The binder covers a broad surface of ribosomal protein S18-alanine N-acetyltransferase from Myxococcia, where strands bearing both nonpolar and polar side chains are bordered by aromatic loops and charged helical residues.

Target sequence: MAAARDTSARAALRIASAEDIPAILAIERASFASPWTEKMFADELKNEWSNVWVAEAGEPRRVVAFTVFWVACDEIHVLNVAVAPEERRRGHARLLLRSILAFGEHRRLSHVVLEVRPSNLGAQRLYQSLDFRPVGVRPRYYQDNGEDAILMVRMLRR

The starting design, a 71-residue minibinder: MRDREFFSRYGSLQGLVFRGREELGVDIFESDDLDEAIERLLELASPSMPIDRARRFLRQMAERYREYRPR

Folding the sequences together gives this model.
């Protein structure tokens, strides 16, 4: 059956539920040395201004990426974006970010903001390709190694 | 200077964090008294900012930083 073996299936986004936490944690733990905990993701699912989305792909469909972002006042703050290691370089993070931008534009919000490590050049290049630009620094923001965070902003069409 | 104009102009919650450190010497990520630190930041808020919501947001941001280990 062609549908059962479609490894080229386009990723589709949906709102996460508690049933997604194991897959989200697996991606998180494979992506970061100091991963968020299960409790943190559970709390985000209950947080009134938080949005947790997953991208599904493949056959059978499975969660291959996720994002957590907050909508507060007139801005979106992207807290987390991660892609399963075997699914990287397939445009999943770009899809999530483009969808966040579209979501914010639809709601006529002012901008999207995020933090990124100076050492994370891949993420920086991705954000720059989506017209995020650096606007500030949070000194020694990352506790594991004392790195600053680069604060990047993408203005939304209003 | 340009960064300050951006955050001031848009009334950003992220701007309160940035300006709090730059203008008041208050850092919610390192403060021993988080409640006091947040209230000091809120003194910078524009009149149109929903203060109760901003307070909850700043607390959650600071608590997330303190509960998370750097990624």
């Amino acid at each position: 059956m062609a549908a059962a073996r479609d490894t080229s299936a386009r990723a589709a986004l949906r709102i996460a539920s508690a049933e997604d936490i194991p897959a989200i944690l697996a991606i998180e733990r494979a992506s970061f040395a100091s991963p968020w905990t299960e409790k943190m993701f559970a709390d985000e699912l209950k947080n009134e201004w938080s949005n947790v989305w997953v991208a599904e792909a493949g056959e059978p469909r499975r969660v291959v990426a996720f994002t957590v972002f907050w909508v507060a006042c007139d801005e979106i703050h992207v807290l987390n974006v991660a892609v399963a290691p075997e699914e990287r370089r397939r445009g999943h993070a770009r899809l999530l970010l483009r969808s966040i931008l579209a979501f914010g534009e639809h709601r006529r919000l002012s901008h999207v903001v995020l933090e990124v490590r100076p050492s994370n050049l891949g993420a920086q290049r991705l954000y720059q390709s989506l017209d995020f630009r650096p606007v500030g620094v949070r000194p020694r923001y990352y506790q594991d190694n004392g790195e600053d965070a680069i604060l990047m902003v993408r203005m939304l069409r209003r | 200077m340009r960064d300050r104009e951006f955050f001031s102009r848009y009334g950003s919650l992220q701007g309160l964090v940035f300006r709090g450190r730059e203008e008041l010497g208050v850092d919610i990520f390192e403060s021993d008294d988080l409640d006091e630190a947040i209230e000091r930041l809120l003194e910078l808020a524009s009149p149109s900012m929903p203060i109760d919501r901003a307070r909850r947001f700043l607390r959650q941001m600071a608590e997330r930083y303190r509960e998370y280990r750097p990624r």

All structures and binding effects here are predicted by a model, and none was measured in an experiment. Each variant is made from the best design so far, called the incumbent, and mutations always belong to the binder.

What happens with Phe7 to Asp in the N-terminal loop, plus Arg53 to Leu and Gln60 to Glu in helix 3?

Result: Predicted binding is about the same, and the starting design stays. Asp7 gives up contact with target Val135 and Leu151, and Glu60 loses hydrogen bonds to target Asn47 and Trp49. Leu53 settles against target Cys73, so gains and losses may cancel.

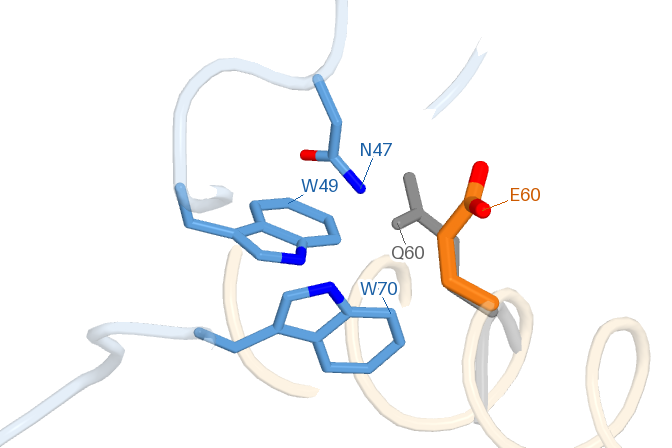
Gln60 to Glu, with the old side chain gray, the new one orange, and target Asn47, Trp49 and Trp70 blue. Only one of the repeated predictions is pictured each time, with dashes for its possible hydrogen bonds; the text counts only contacts that most of the models share.

What does Tyr68 to Phe do in helix 3?

Result: It is predicted to weaken binding. Tyrosine lay against target Trp36 and Met40, but the variant cannot be placed reliably. Only a hydroxyl is removed, which suggests that a polar tip matters here.

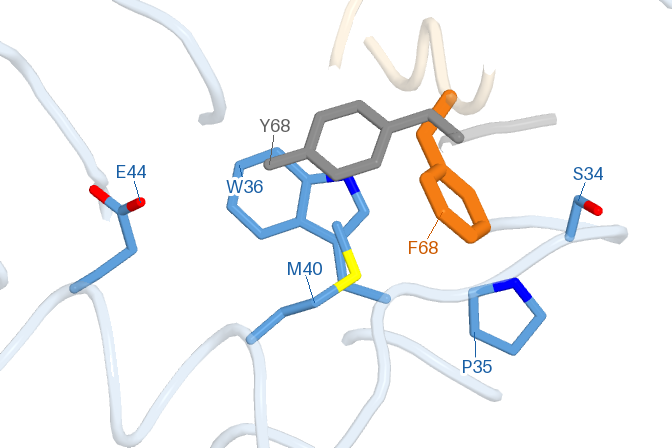
Tyr68 to Phe, with target Trp36, Met40 and Glu44.

And Tyr68 to Arg?

Result: Predicted binding holds level, so tyrosine stays. Arginine preserves the packing against target Trp36 and Met40 and adds a salt bridge to Glu44, consistent with a position that suits a long side chain with a polar end.

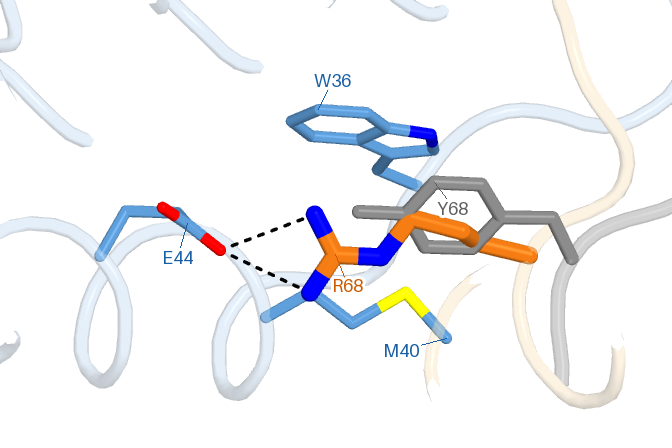
Tyr68 to Arg, with target Trp36, Met40 and Glu44.

How do Arg64 to Val and Glu67 to Phe in helix 3 fare alongside Arg71 to Tyr at the C-terminus?

Result: Together they are predicted to weaken binding. Arg64 had paired with target Glu44 and lain against Trp36, Trp70 and Leu79, which a short, neutral valine is unlikely to reproduce. With no dependable model of this complex, the cause remains uncertain.

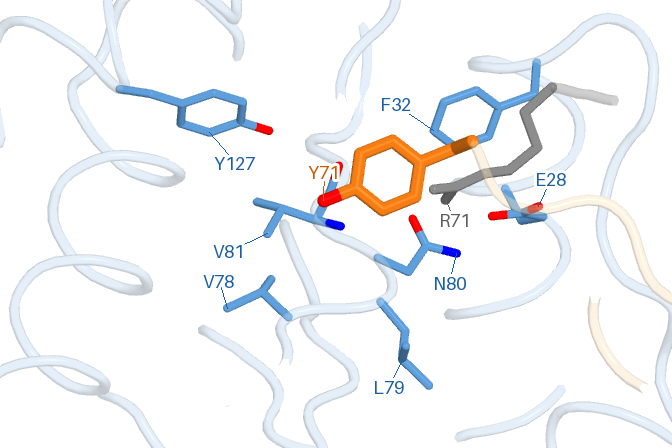
Arg71 to Tyr, laid onto the earlier pose, with target Glu28, Phe32 and Asn80.

What about reversing a charge in helix 3 with Arg53 to Glu?

Result: This is predicted to strengthen binding, and the variant becomes the incumbent. Arginine only grazed target Trp49 and Val71. Glutamate rests against target Ala72 and Cys73 and hydrogen bonds to the latter's backbone. Either a better fit or removal of the positive charge could be responsible.

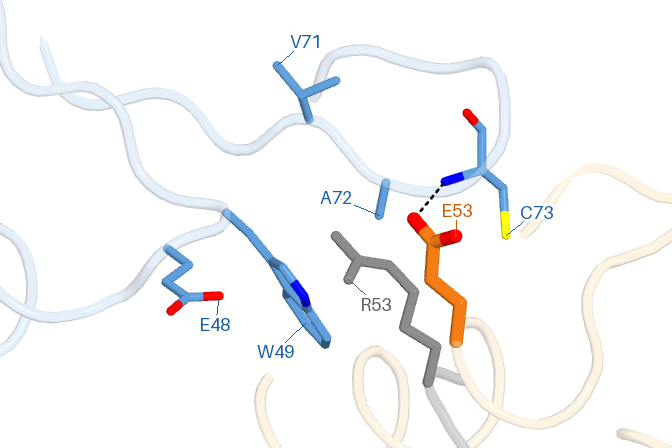
Arg53 to Glu, with target Trp49, Ala72 and Cys73.

What follows from the loop mutations Arg4 to Met, Phe7 to Tyr and Pro50 to Leu?

Result: Weaker binding is predicted. Position 4 makes no lasting contact either way, and Tyr7 reaches target Val135 as well as Leu151. Leu50 largely loses proline's contact with target Cys73, which may contribute, as may a more flexible loop.

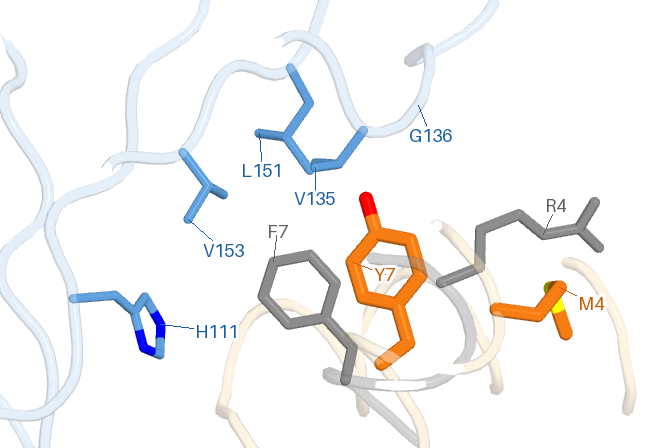
Phe7 to Tyr and Arg4 to Met, with target Val135, Leu151 and Val153.

How about Arg2 to Val and Gly11 to Ser in the N-terminal loop, with Met61 to Phe in helix 3?

Result: The combination is predicted to strengthen binding, and all three carry forward. Phe61 keeps methionine's contact with target His77 and adds Arg138, a plausible partner for an aromatic ring. Val2 brushes target Val135, while Ser11 has no steady partner. This variant alone cannot divide the credit.

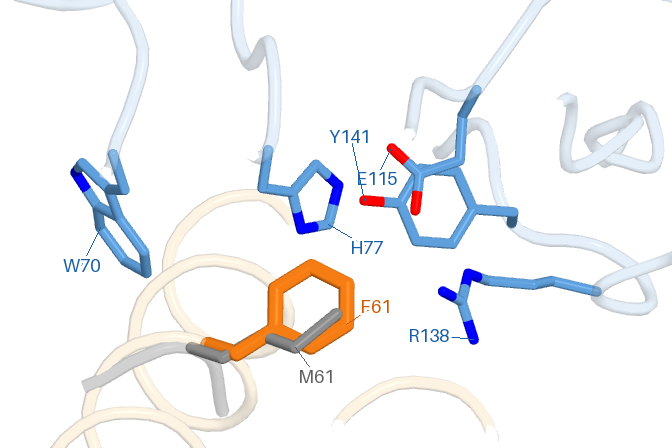
Met61 to Phe, with target Trp70, His77 and Arg138.

What comes of Tyr10 to His, Arg69 to Gly and Arg71 to Gln, in the terminal loops?

Result: They are predicted to strengthen binding greatly, giving a new incumbent. Arg71 had no stable contact in the previous incumbent, whereas Gln71 hydrogen bonds to target Glu28 and the Ser34 backbone while nestling against Phe32, Trp36 and Asn80. Gly69 trades contact with target Gln143 for a backbone hydrogen bond to Trp36, perhaps because glycine lets the tail turn. His10 gains contact with target Met155, so any of the three may contribute.

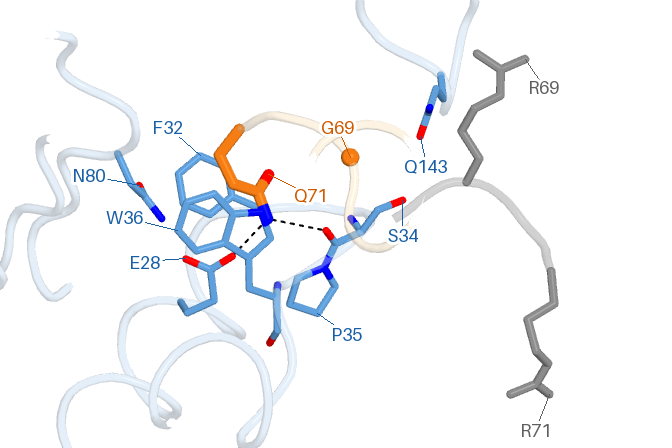
Arg71 to Gln and Arg69 to Gly, the old binder laid onto the new pose, with target Glu28, Phe32, Trp36 and Asn80.

What if Val2 to Arg restores the original residue?

Result: The reversal is predicted to weaken binding. Valine's packing against target Pro134 and Val135 disappears, as does the backbone hydrogen bond from binder Asp3 to target Pro134. Valine appears to help hold the N-terminus against this strand.

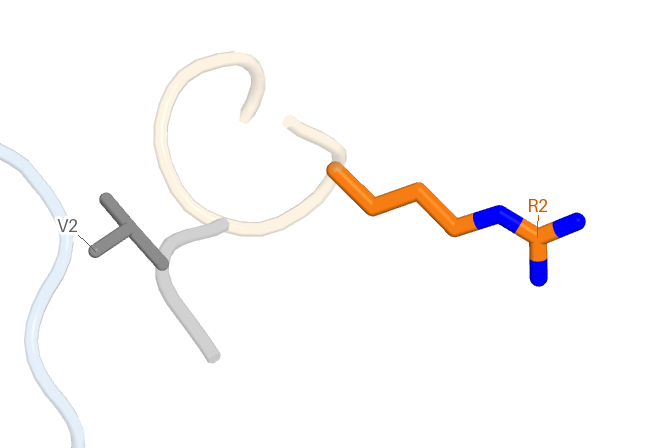
Val2 to Arg, the old binder laid onto the new pose, with no target residue close enough to draw.

How does the design respond to Val2 to Ile and Asp3 to Asn, plus Arg21 to Met in helix 1?

Result: Predicted binding weakens sharply. Ile2 and Asn3 only skim the target strand around Val135, and the backbone bond to Pro134 is lost. Met21 also drops arginine's contact with target Pro139, so the blame may be shared.

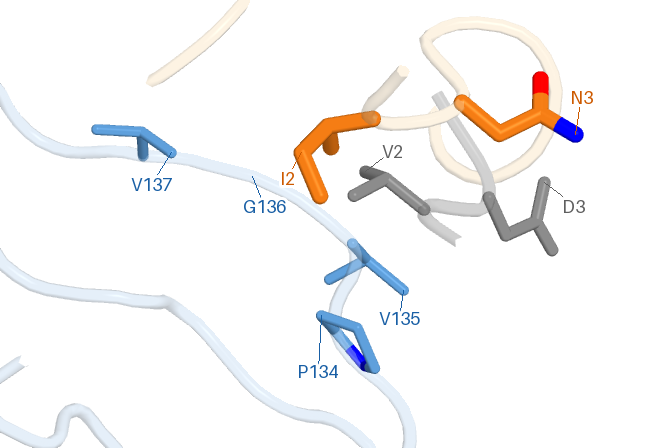
Val2 to Ile and Asp3 to Asn, with target Pro134, Val135 and Gly136.

What is the effect of Phe6 to Met and Gln71 to Asn in the terminal loops, with Phe18 to Ile in helix 1?

Result: The set is predicted to weaken binding. Phe6 spanned target His111, Val135, Val153 and Met155, a mostly nonpolar patch that methionine hardly reaches. Ile18 keeps target Leu151 but loses Gly136. The shorter Asn71 still bonds to target Glu28 but misses the Ser34 backbone.

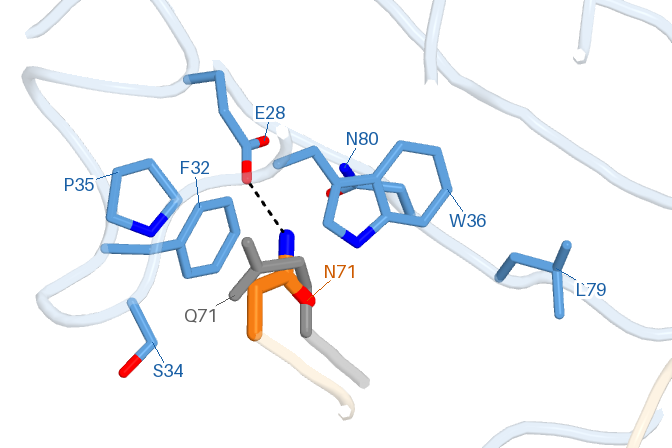
Gln71 to Asn, with target Glu28, Ser34 and Asn80.

Does His10 to Phe make a difference in the N-terminal loop?

Result: Binding is predicted to weaken. Phenylalanine keeps target Met155 and adds His111, while binder Phe6 loses its own contact with that histidine. The two rings may compete for space, though the contacts do not settle this.

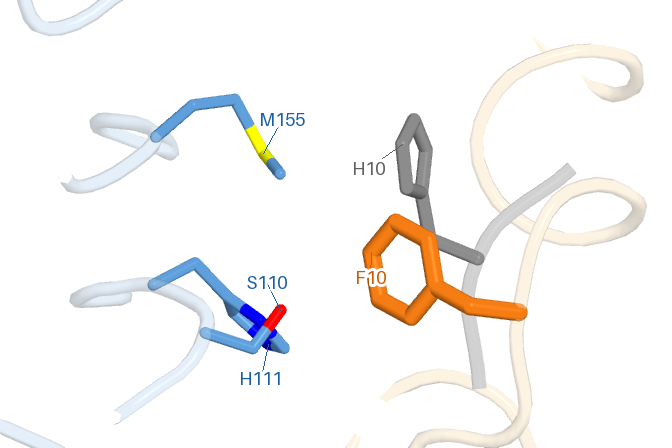
His10 to Phe, with target Ser110, His111 and Met155.

What about Phe6 to Val and Ser12 to Thr in that loop, with Gln60 to Met in helix 3?

Result: Much weaker binding is predicted. Val6 leaves the phenylalanine's patch uncovered, Thr12 loses serine's hydrogen bond to target Glu75, and Met60 loses glutamine's bond to target Asn47. Lost packing and lost polar pairing may both count.

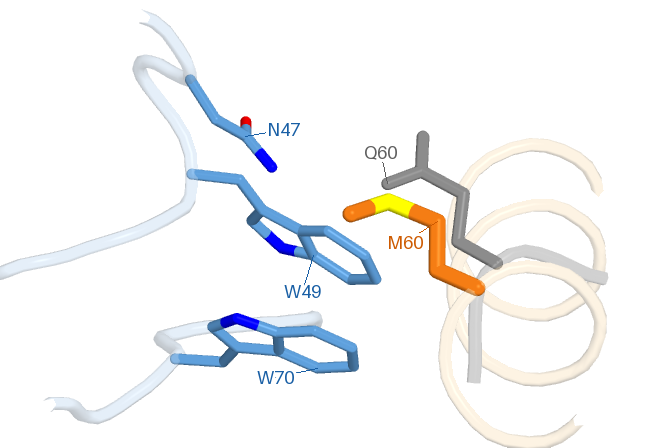
Gln60 to Met, with target Asn47, Trp49 and Trp70.

How does Glu53 to Ile fare in helix 3?

Result: Predicted binding is essentially unchanged, and glutamate stays. Isoleucine only brushes target Trp49 and Cys73, giving up hydrogen bonds to both. The earlier gain may therefore owe more to removing arginine than to those bonds. Leucine here brought no net gain, but its companion mutations could have masked one.

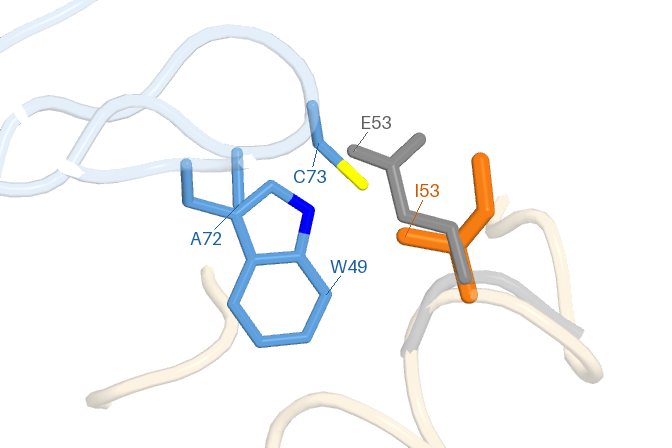
Glu53 to Ile, with target Trp49, Ala72 and Cys73.

What happens with Leu13 to Asn and Phe18 to Ser in helix 1, plus Phe57 to Trp in helix 3?

Result: This variant is predicted to weaken binding. Asn13 loses leucine's packing against target Ala72 and Cys73, and Ser18 gives up most of the contact with target Gly136 and Leu151. Trp57 keeps target Trp49 and Trp70 but loses Ala72. Reduced nonpolar contact is a likely cause.

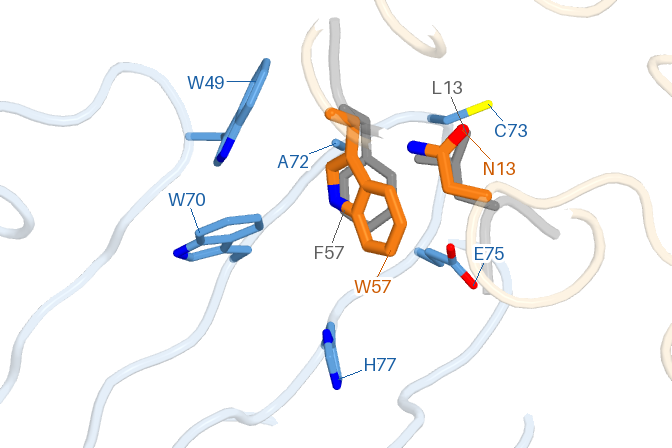
Phe57 to Trp and Leu13 to Asn, with target Trp49, Trp70, Ala72 and Cys73.

What do Val17 to Leu in helix 1, Phe29 to Met in a loop and Phe61 to Pro in helix 3 bring?

Result: They are predicted to weaken binding severely. The original residues met target Arg138, Tyr141, Trp70 and His77, but no trustworthy bound arrangement emerges for the variant. Proline lacks the backbone hydrogen bond donor that a helix relies on, making it a suspect, though it is not tested alone.

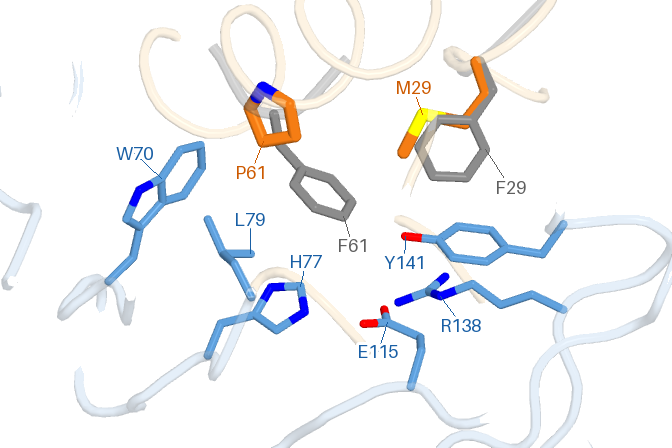
Phe61 to Pro and Phe29 to Met, with target Trp70, His77 and Tyr141.

And Ser12 to Arg and Gln71 to Arg in the terminal loops, with Arg56 to Lys in helix 3?

Result: The prediction is for weaker binding. The local contacts explain little: Lys56 keeps the salt bridge to target Glu48, Arg71 forms one with target Glu28, and Arg12 bonds to target Glu75 through its backbone. Elsewhere, binder Val2 and Asp3 lose their hold on target Pro134, which may matter.

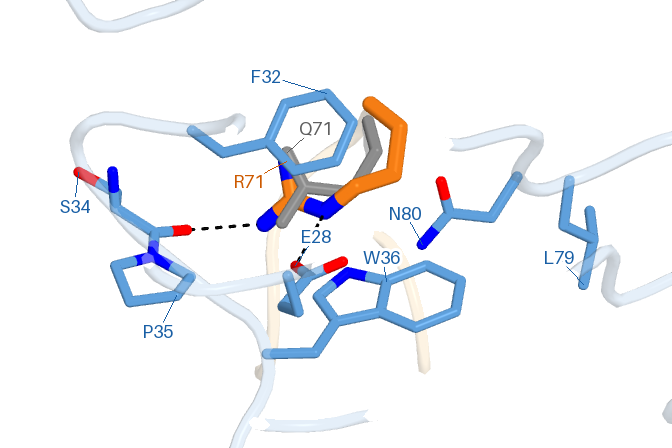
Gln71 to Arg, with target Glu28, Phe32, Trp36 and Asn80.

The best design overall combines Arg2 to Val, Tyr10 to His, Gly11 to Ser, Arg53 to Glu, Met61 to Phe, Arg69 to Gly and Arg71 to Gln. It is predicted to bind far more strongly than the start, with a confidently modelled interface.

Final sequence: MVDREFFSRHSSLQGLVFRGREELGVDIFESDDLDEAIERLLELASPSMPIDEARRFLRQFAERYREYGPQ

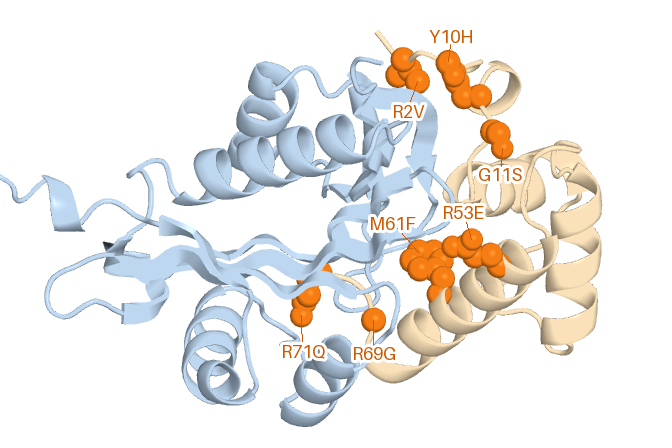
The final complex, with the target pale blue, the binder pale orange and side chains that differ from the start as orange spheres.

Along this target's strands, the predictions favor nonpolar cover from binder Val2, Phe6, Leu13 and Phe18, with aromatic Phe57 and Phe61 beside target Trp70. Polar partners complete the modelled interface: binder Ser12, Gln14 and Gln60 hydrogen bond to target Glu75, His77 and Asn47 respectively, while binder Arg56 and Arg64 pair with target Glu48 and Glu44.

In the binder's tail, the predictions favor a polar-tipped residue at 68, along with Gly69 and Gln71 near target Trp36, although that pair arrived together with His10. Position 53 accepts glutamate or isoleucine. Single mutations argue against arginine at 2 or 53 and phenylalanine at 10 or 68. Less directly, the combined variants warn against shrinking Phe6, making helix 1's nonpolar contacts polar, or putting proline in helix 3.